Tuning a nanobody against a Sphingomonas protein

The target is a Regulator of ribonuclease activity B domain-containing protein from Sphingomonas, possibly just one domain of it.

Target sequence: MTVSGADRSVLSQLKEHGDHPAVPRPVMHFFYGDRAELYDVAERLERPGWQEVELARGADDFRLVATKITDLLDNSVSEMMADVEQALSGLNVTYDGWETSIEKPN

Starting nanobody: QVQLVESGGGLVQAGGSLRLSCAASGYIDDLRSMGWFRQAPGKEREGVAAMTLRHDVTLYADSVKGRFTISRDKGKNTVYLQMDSLKPEDTATYYCAASPFWLNDDNIDHWGQGTQVTVSS

Modelled complex:
Amino acid sequence: MTVSGADRSVLSQLKEHGDHPAVPRPVMHFFYGDRAELYDVAERLERPGWQEVELARGADDFRLVATKITDLLDNSVSEMMADVEQALSGLNVTYDGWETSIEKPN
Amino acid sequence: QVQLVESGGGLVQAGGSLRLSCAASGYIDDLRSMGWFRQAPGKEREGVAAMTLRHDVTLYADSVKGRFTISRDKGKNTVYLQMDSLKPEDTATYYCAASPFWLNDDNIDHWGQGTQVTVSS
């Protein structure tokens, strides 16, 4: 599985701002939908590397934030996104991307 | 170019409340997070609270959880820190911070000039 063009663009922006992709960091993923389906996403993401999940009520729907601790090397990004795609399969849940920090070595 | 202007600091007795504001202006379309750091005399600067601007996810230092609340106005790039149940150890200069990425100590692109908060016993 290859890194998507959208994910490649984010990775390039991180590198331009000094990120070192081999450094593990928390990566937050954002999901919107009804509560029952978001619980299904959270359950499907009970896999290695995925940590804190937070469910919050919004105006019209719910938001799930799921965090994976990972480096941003291409294989790791591909694995992370495959996890997301599997978690979303068959659900009416909107995935709104991921955000992370700039990490420096040492 | 991004400009951050803090306001709302002051002197307050322990147990009191203050509300800090930080208005962001300039080339702000790329900002993804804003937050508050503080520095007491003789201490290192520490994170207090942060939030993402697209998803409104918040994070707090353990020392302020339950007492401080970060929030923002939708449609304006103004972030607030509501500080309740203030303690003398909250005395510090409070700085607004902003970044095109999630805030951590190593990636702060923009800082305000700071506003003083003094909590007397």

Residues are numbered sequentially along each chain, not by an antibody scheme. All structures and effects described here come from computer predictions, not measurements.

The nanobody starts with all three CDR loops on the target. In CDR1, Arg32 forms a salt bridge with target Glu99. In CDR2, His55 and Val57 lie against the strand carrying target Phe30, while Arg54 pairs with target Asp96. In CDR3, Phe101 rests on a target helix, and Trp102, Asn104 and Asn107 meet the target loop from Thr100 to Glu103. All mutations are in the nanobody, and each mutant is compared with the parent, the best design so far.

1. What do p.Asp56Glu in CDR2 and p.Asn104Ile in CDR3 do together? Result: the calculation disfavors the pair. In the parent, Asp56 hydrogen-bonds through its backbone to target Arg63, and Asn104 bonds to target Ser101, Ile102 and Glu103. Isoleucine's side chain cannot make such bonds, but the mutant has no reliable pose, and either mutation could be responsible.

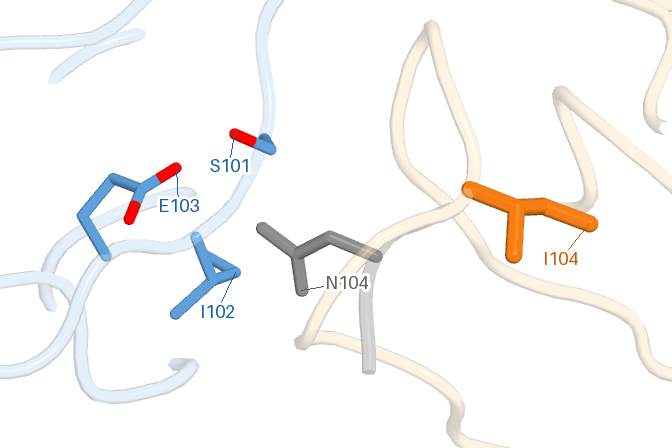
The p.Asn104Ile mutation, overlaid on the parent's pose near target Ser101, Ile102 and Glu103, with the old side chain gray, the new one orange and target residues blue. Here and below, any dashes link polar atoms that lie close in one sampled model; the text follows the consensus of the predictions, so the two can differ.

2. How does p.Arg32Ile in CDR1 fare? Result: it is predicted to be beneficial and becomes the parent. The salt bridge to target Glu99 disappears, and isoleucine only grazes that residue. However, nanobody Trp102 now packs against the glutamate and hydrogen-bonds to it, so the shorter side chain may make room for a neighbor.

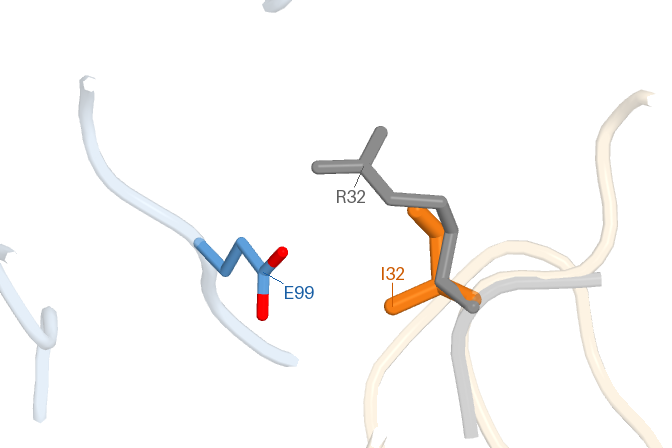
The p.Arg32Ile mutation beside target Glu99.

3. What about p.Arg54Lys with p.Asp56His, both in CDR2? Result: this mutant is far less likely to bind, by the model. Arg54 had a salt bridge to target Asp96, while Asp56 only brushed target Arg63. Lysine keeps the positive charge and histidine removes a negative one, but with no dependable pose their effects cannot be separated.

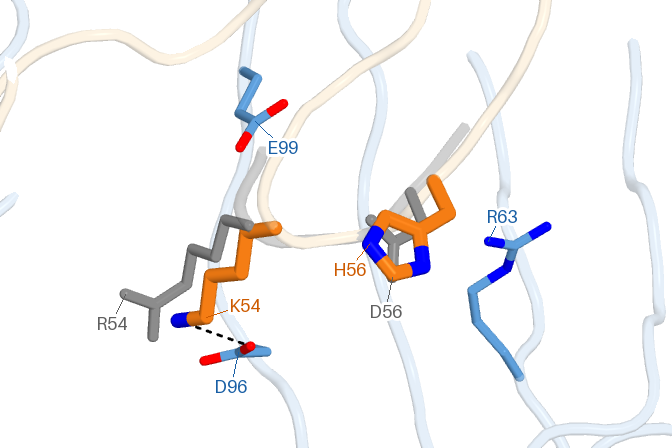
The p.Arg54Lys and p.Asp56His mutations with target Arg63, Asp96 and Glu99.

4. What follows from p.Trp102Lys in CDR3? Result: it is predicted to be neutral, and the parent stays. Lysine loses tryptophan's contacts with target Glu99 but still packs against target Met28, Thr100 and Ser101, and keeps the backbone-to-backbone hydrogen bond with Thr100. That bond and a long carbon chain may matter more than the aromatic ring.

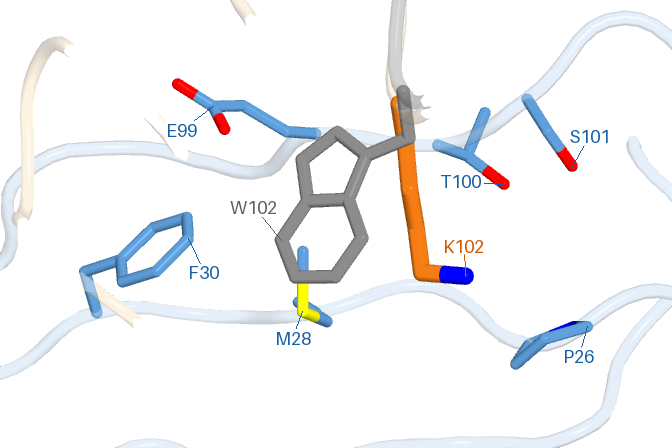
The p.Trp102Lys mutation among target Pro26, Met28, Phe30, Glu99, Thr100 and Ser101.

5. How do p.Asp106Asn and p.Asn107Tyr in CDR3 perform? Result: the pair outperforms the parent in silico, and both are carried forward. Asp106 had no steady contact, whereas Asn106 hydrogen-bonds to target Glu103, an acid that would tend to repel aspartate. Tyr107 retains the packing on target Ile102 and also reaches target His17. Either or both could supply the gain.

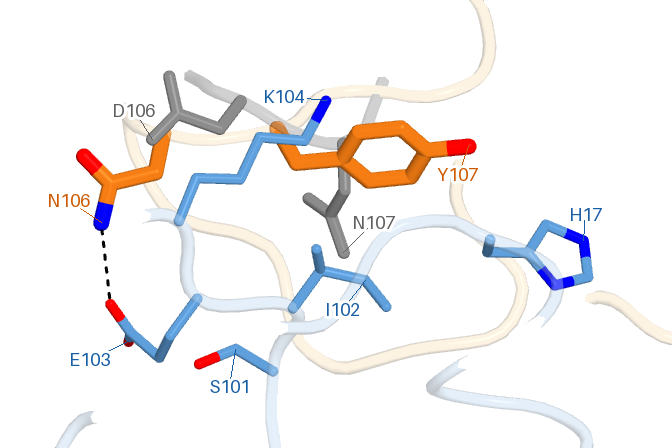
The p.Asp106Asn and p.Asn107Tyr mutations with target His17 and Ser101 through Lys104.

6. What does p.Arg54Phe do in CDR2? Result: it is predicted to be deleterious. In this parent, arginine only skims target Asp96 and Glu99, and phenylalanine is just as loosely placed near target Tyr32 and Glu99. The contacts explain little, though a positive charge may suit this acidic patch even at a distance.

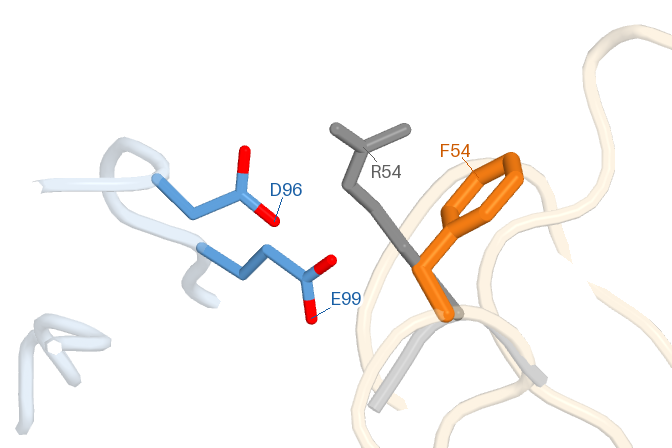
The p.Arg54Phe mutation near target Asp96 and Glu99.

7. How does p.Tyr107Leu in CDR3 compare? Result: the calculation strongly disfavors it. Tyrosine lay against target His17 and Ile102, and the leucine mutant cannot be placed with confidence. A broad ring may span that helix and loop in a way a shorter, branched side chain cannot.

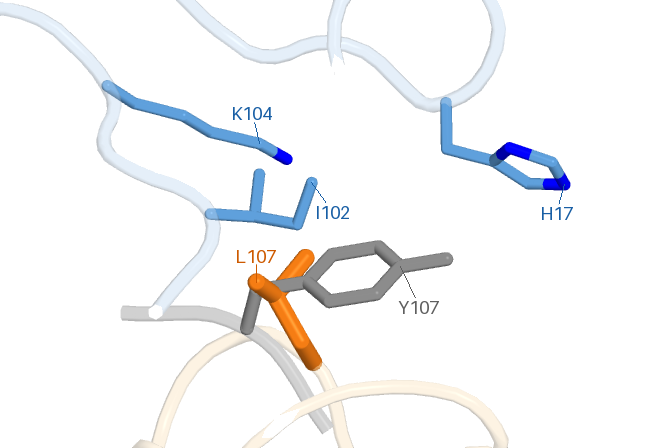
The p.Tyr107Leu mutation near target His17, Ile102 and Lys104.

8. What is the effect of p.His55Tyr in CDR2? Result: the mutant underperforms badly in silico. Histidine packed against target Phe30, Tyr32 and Asp96, with a hydrogen bond to Tyr32 and another from its backbone to target Arg63. No trustworthy pose remains, which suggests the site needs histidine's particular combination of size and polarity.

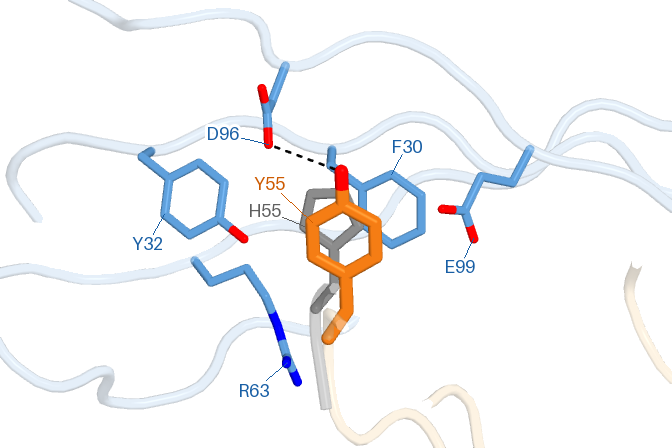
The p.His55Tyr mutation with target Phe30, Tyr32, Arg63, Asp96 and Glu99.

9. And p.His55Thr in CDR2 together with p.Phe101Gln in CDR3? Result: the pair is predicted to be highly deleterious. Threonine removes the ring lying on target Phe30 and Tyr32, while glutamine replaces the hydrophobic ring against target Gln13, Leu14, His17 and Ile102. The pose becomes uncertain, and either loss could be the cause.

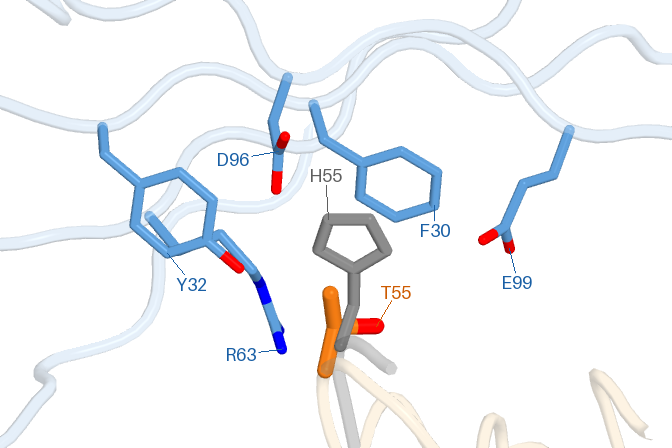
The p.His55Thr mutation, overlaid on the parent's pose by target Phe30, Tyr32, Arg63, Asp96 and Glu99.

10. What comes of combining p.Pro100Arg and p.Trp102Lys in CDR3? Result: the calculation favors this mutant, making it the parent. Proline hardly reached target His17, but arginine packs against it and forms a hydrogen bond. Lys102 gives up contacts with target Phe30 and Glu99, keeps the backbone bond to target Thr100 and adds one to target Ser101. Lysine alone was neutral in an earlier parent, so arginine is the likelier contributor, though it is not tested alone.

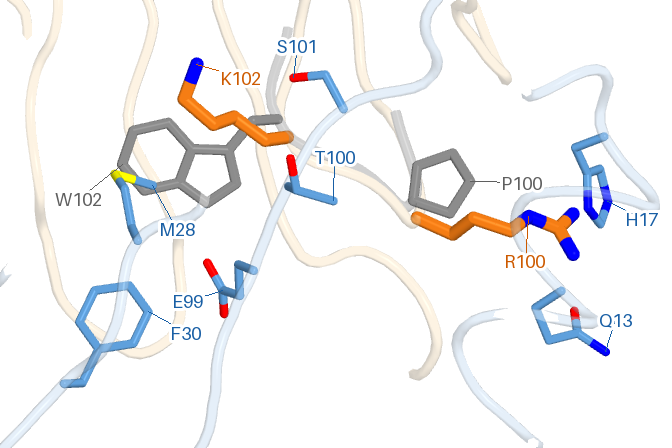
The p.Pro100Arg and p.Trp102Lys mutations with target Gln13, His17, Met28, Phe30 and Glu99 through Ser101.

11. How do p.Ile32Leu in CDR1 and p.His55Phe in CDR2 fare? Result: by the model, binding becomes much less likely. In the parent, Ile32 packs on target Glu99, and His55 on target Phe30, Tyr32 and Asp96. The mutant's placement is unreliable. Phenylalanine lacks histidine's polar nitrogens, which could matter beside an aspartate, but leucine's different shape may also contribute.

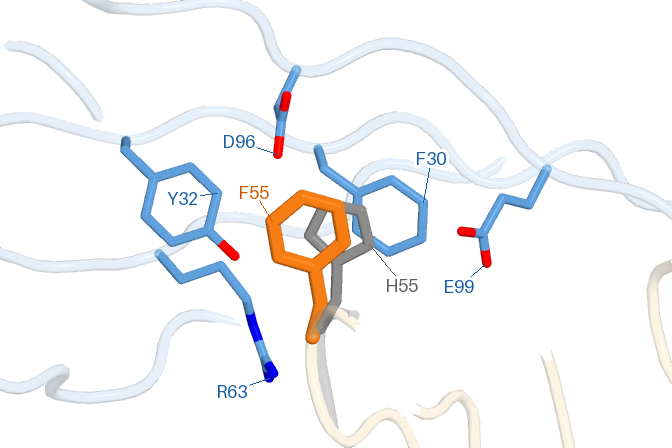
The p.His55Phe mutation, overlaid on the parent's pose near target Phe30, Tyr32, Arg63, Asp96 and Glu99.

12. What happens with p.Asp56Thr in CDR2 and p.Arg100Tyr in CDR3? Result: the pair falls far below the parent in silico. Position 56 stays in marginal contact with target Arg63. Tyrosine loses arginine's hydrogen bond and close packing with target His17, and nanobody Asn106 loses its contacts with target Ile102 and Lys104. This points toward a loosened CDR3, without clearing the threonine.

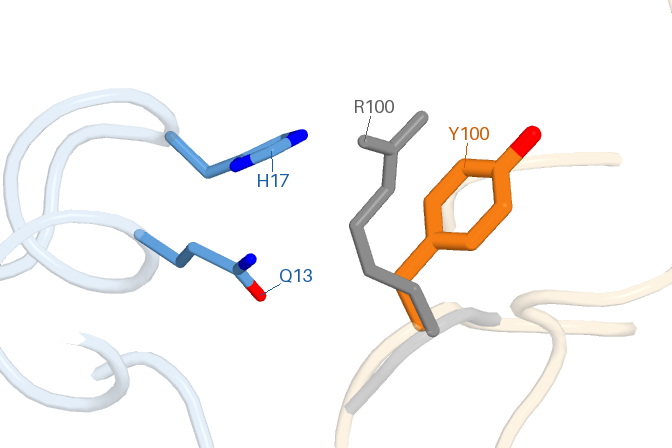
The p.Arg100Tyr mutation beside target Gln13 and His17.

13. What about p.His55Tyr in CDR2 paired with p.Phe101Pro in CDR3? Result: the calculation heavily disfavors them. No credible pose replaces histidine's packing on the target strands or phenylalanine's on the target helix. Proline removes a large ring and constrains the backbone, but the tyrosine was already very costly alone, so proline's share is unknown.

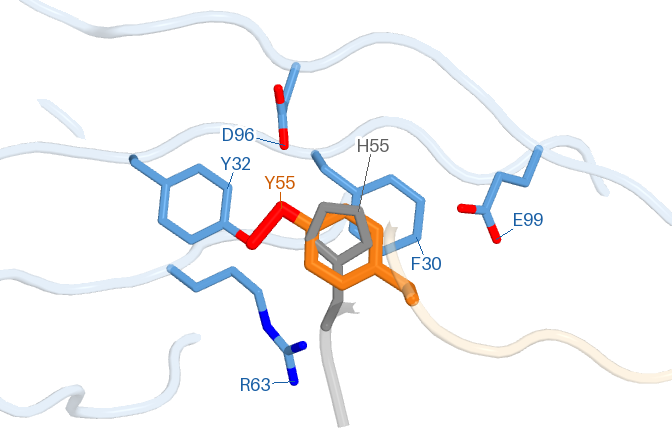
The p.His55Tyr mutation among target Phe30, Tyr32, Arg63, Asp96 and Glu99.

14. How does p.Leu103Tyr in CDR3 turn out? Result: it is predicted to be severely deleterious. Leucine made only glancing contact with target Ser101, yet the mutant has no well-defined pose. The contacts do not explain this; leucine may help to shape CDR3 itself.

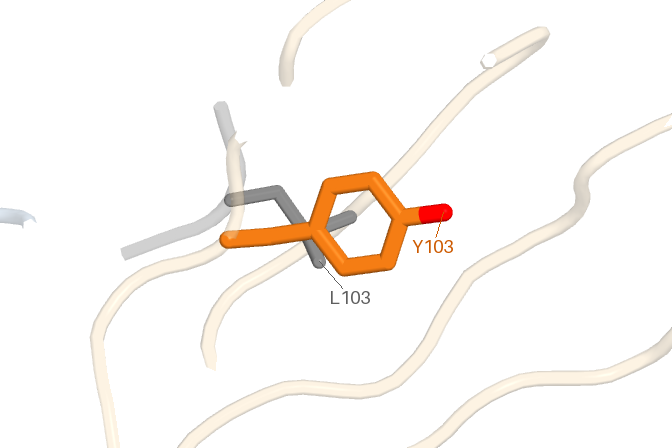
The p.Leu103Tyr mutation, with no target residue close enough to be drawn.

15. What does p.Thr52Met do in CDR2? Result: the mutant is more likely to bind, by the model, and becomes the parent. Threonine scarcely reached target Met28 and Glu99, while the longer, flexible methionine packs against both. Nanobody Val57 gains packing on target Arg63 and Val65, and nanobody Leu59 on target Met28. Filling this space apparently outweighs several losses, including a salt bridge from nanobody Arg54 to target Asp96.

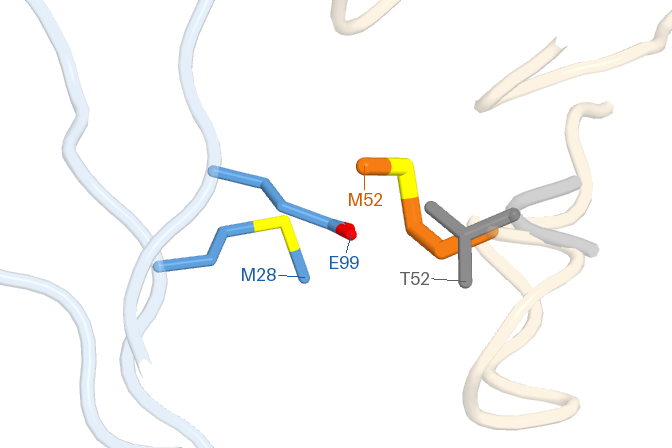
The p.Thr52Met mutation beside target Met28 and Glu99.

16. What is the effect of p.Asn104Phe in CDR3? Result: the calculation strongly disfavors it. Asparagine hydrogen-bonded to target Ser101, Glu103 and the backbone of Ile102, and the model cannot settle on a pose without it. A nonpolar side chain probably leaves those polar groups without a partner.

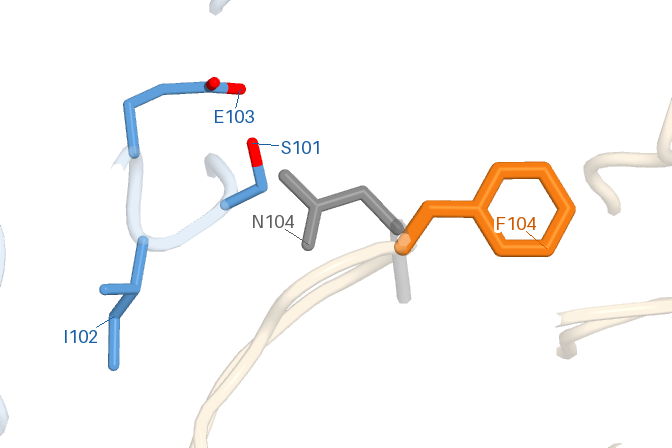
The p.Asn104Phe mutation with target Ser101, Ile102 and Glu103.

17. How do p.Asp56Tyr in CDR2 and p.Asn104Tyr in CDR3 perform? Result: they underperform by a wide margin in silico. Asp56 had a backbone bond to target Arg63, and Asn104 its network with the target loop. The new pose is unreliable. Tyrosine's distant hydroxyl is unlikely to mimic a compact amide, although both mutations may contribute.

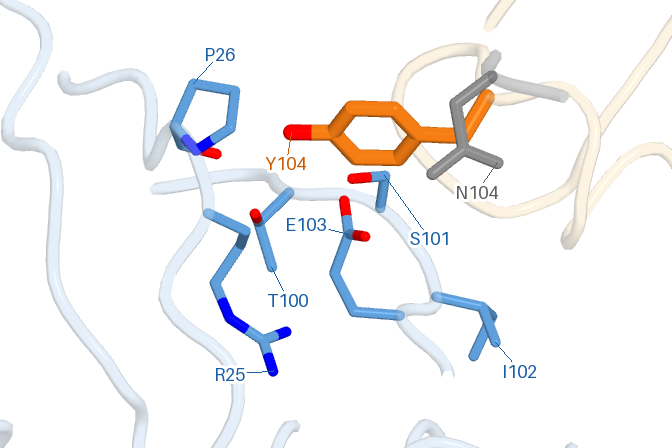
The p.Asn104Tyr mutation, overlaid on the parent's pose near target Arg25, Pro26 and Thr100 through Glu103.

The best design overall is mutant 15, carrying p.Arg32Ile, p.Thr52Met, p.Pro100Arg, p.Trp102Lys, p.Asp106Asn and p.Asn107Tyr. It far outperforms the start in silico, with a confidently predicted interface.

Final nanobody: QVQLVESGGGLVQAGGSLRLSCAASGYIDDLISMGWFRQAPGKEREGVAAMMLRHDVTLYADSVKGRFTISRDKGKNTVYLQMDSLKPEDTATYYCAASRFKLNDNYIDHWGQGTQVTVSS

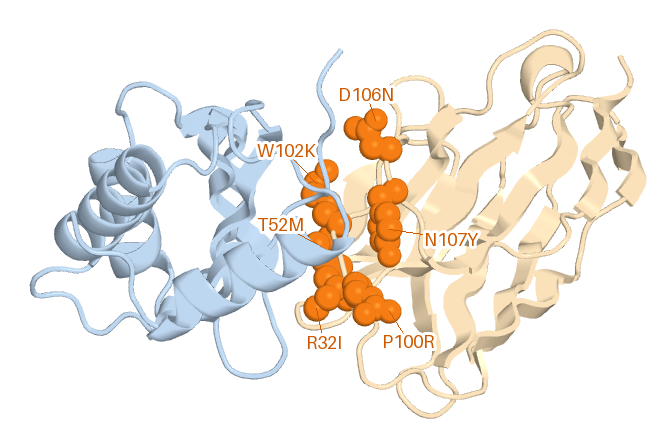
The final complex, with the target pale blue, the nanobody pale orange and side chains that differ from the start as orange spheres.

What does this target want from a binder? Against its strands, the predictions favor nanobody His55 by target Phe30, Tyr32 and Asp96, with hydrophobic Ile32, Met52, Val57 and Leu59 packing nearby. At the target helix, they favor Arg100 and aromatic Tyr107 against target His17. Nanobody Phe101 also packs there, though it is never changed alone. Along the target loop, they favor small amides at nanobody positions 104 and 106 for hydrogen bonding, while position 102 accepts tryptophan or lysine, both keeping the backbone bond to target Thr100.

The predictions argue against replacing nanobody His55, putting hydrophobic or aromatic side chains at 104, or using phenylalanine at 54, tyrosine at 103 or leucine at 107. Nanobody Asp56 is best left alone too, although it changes only in double mutants. Overall, the model favors close packing and well-placed hydrogen bonds, even at the cost of a salt bridge.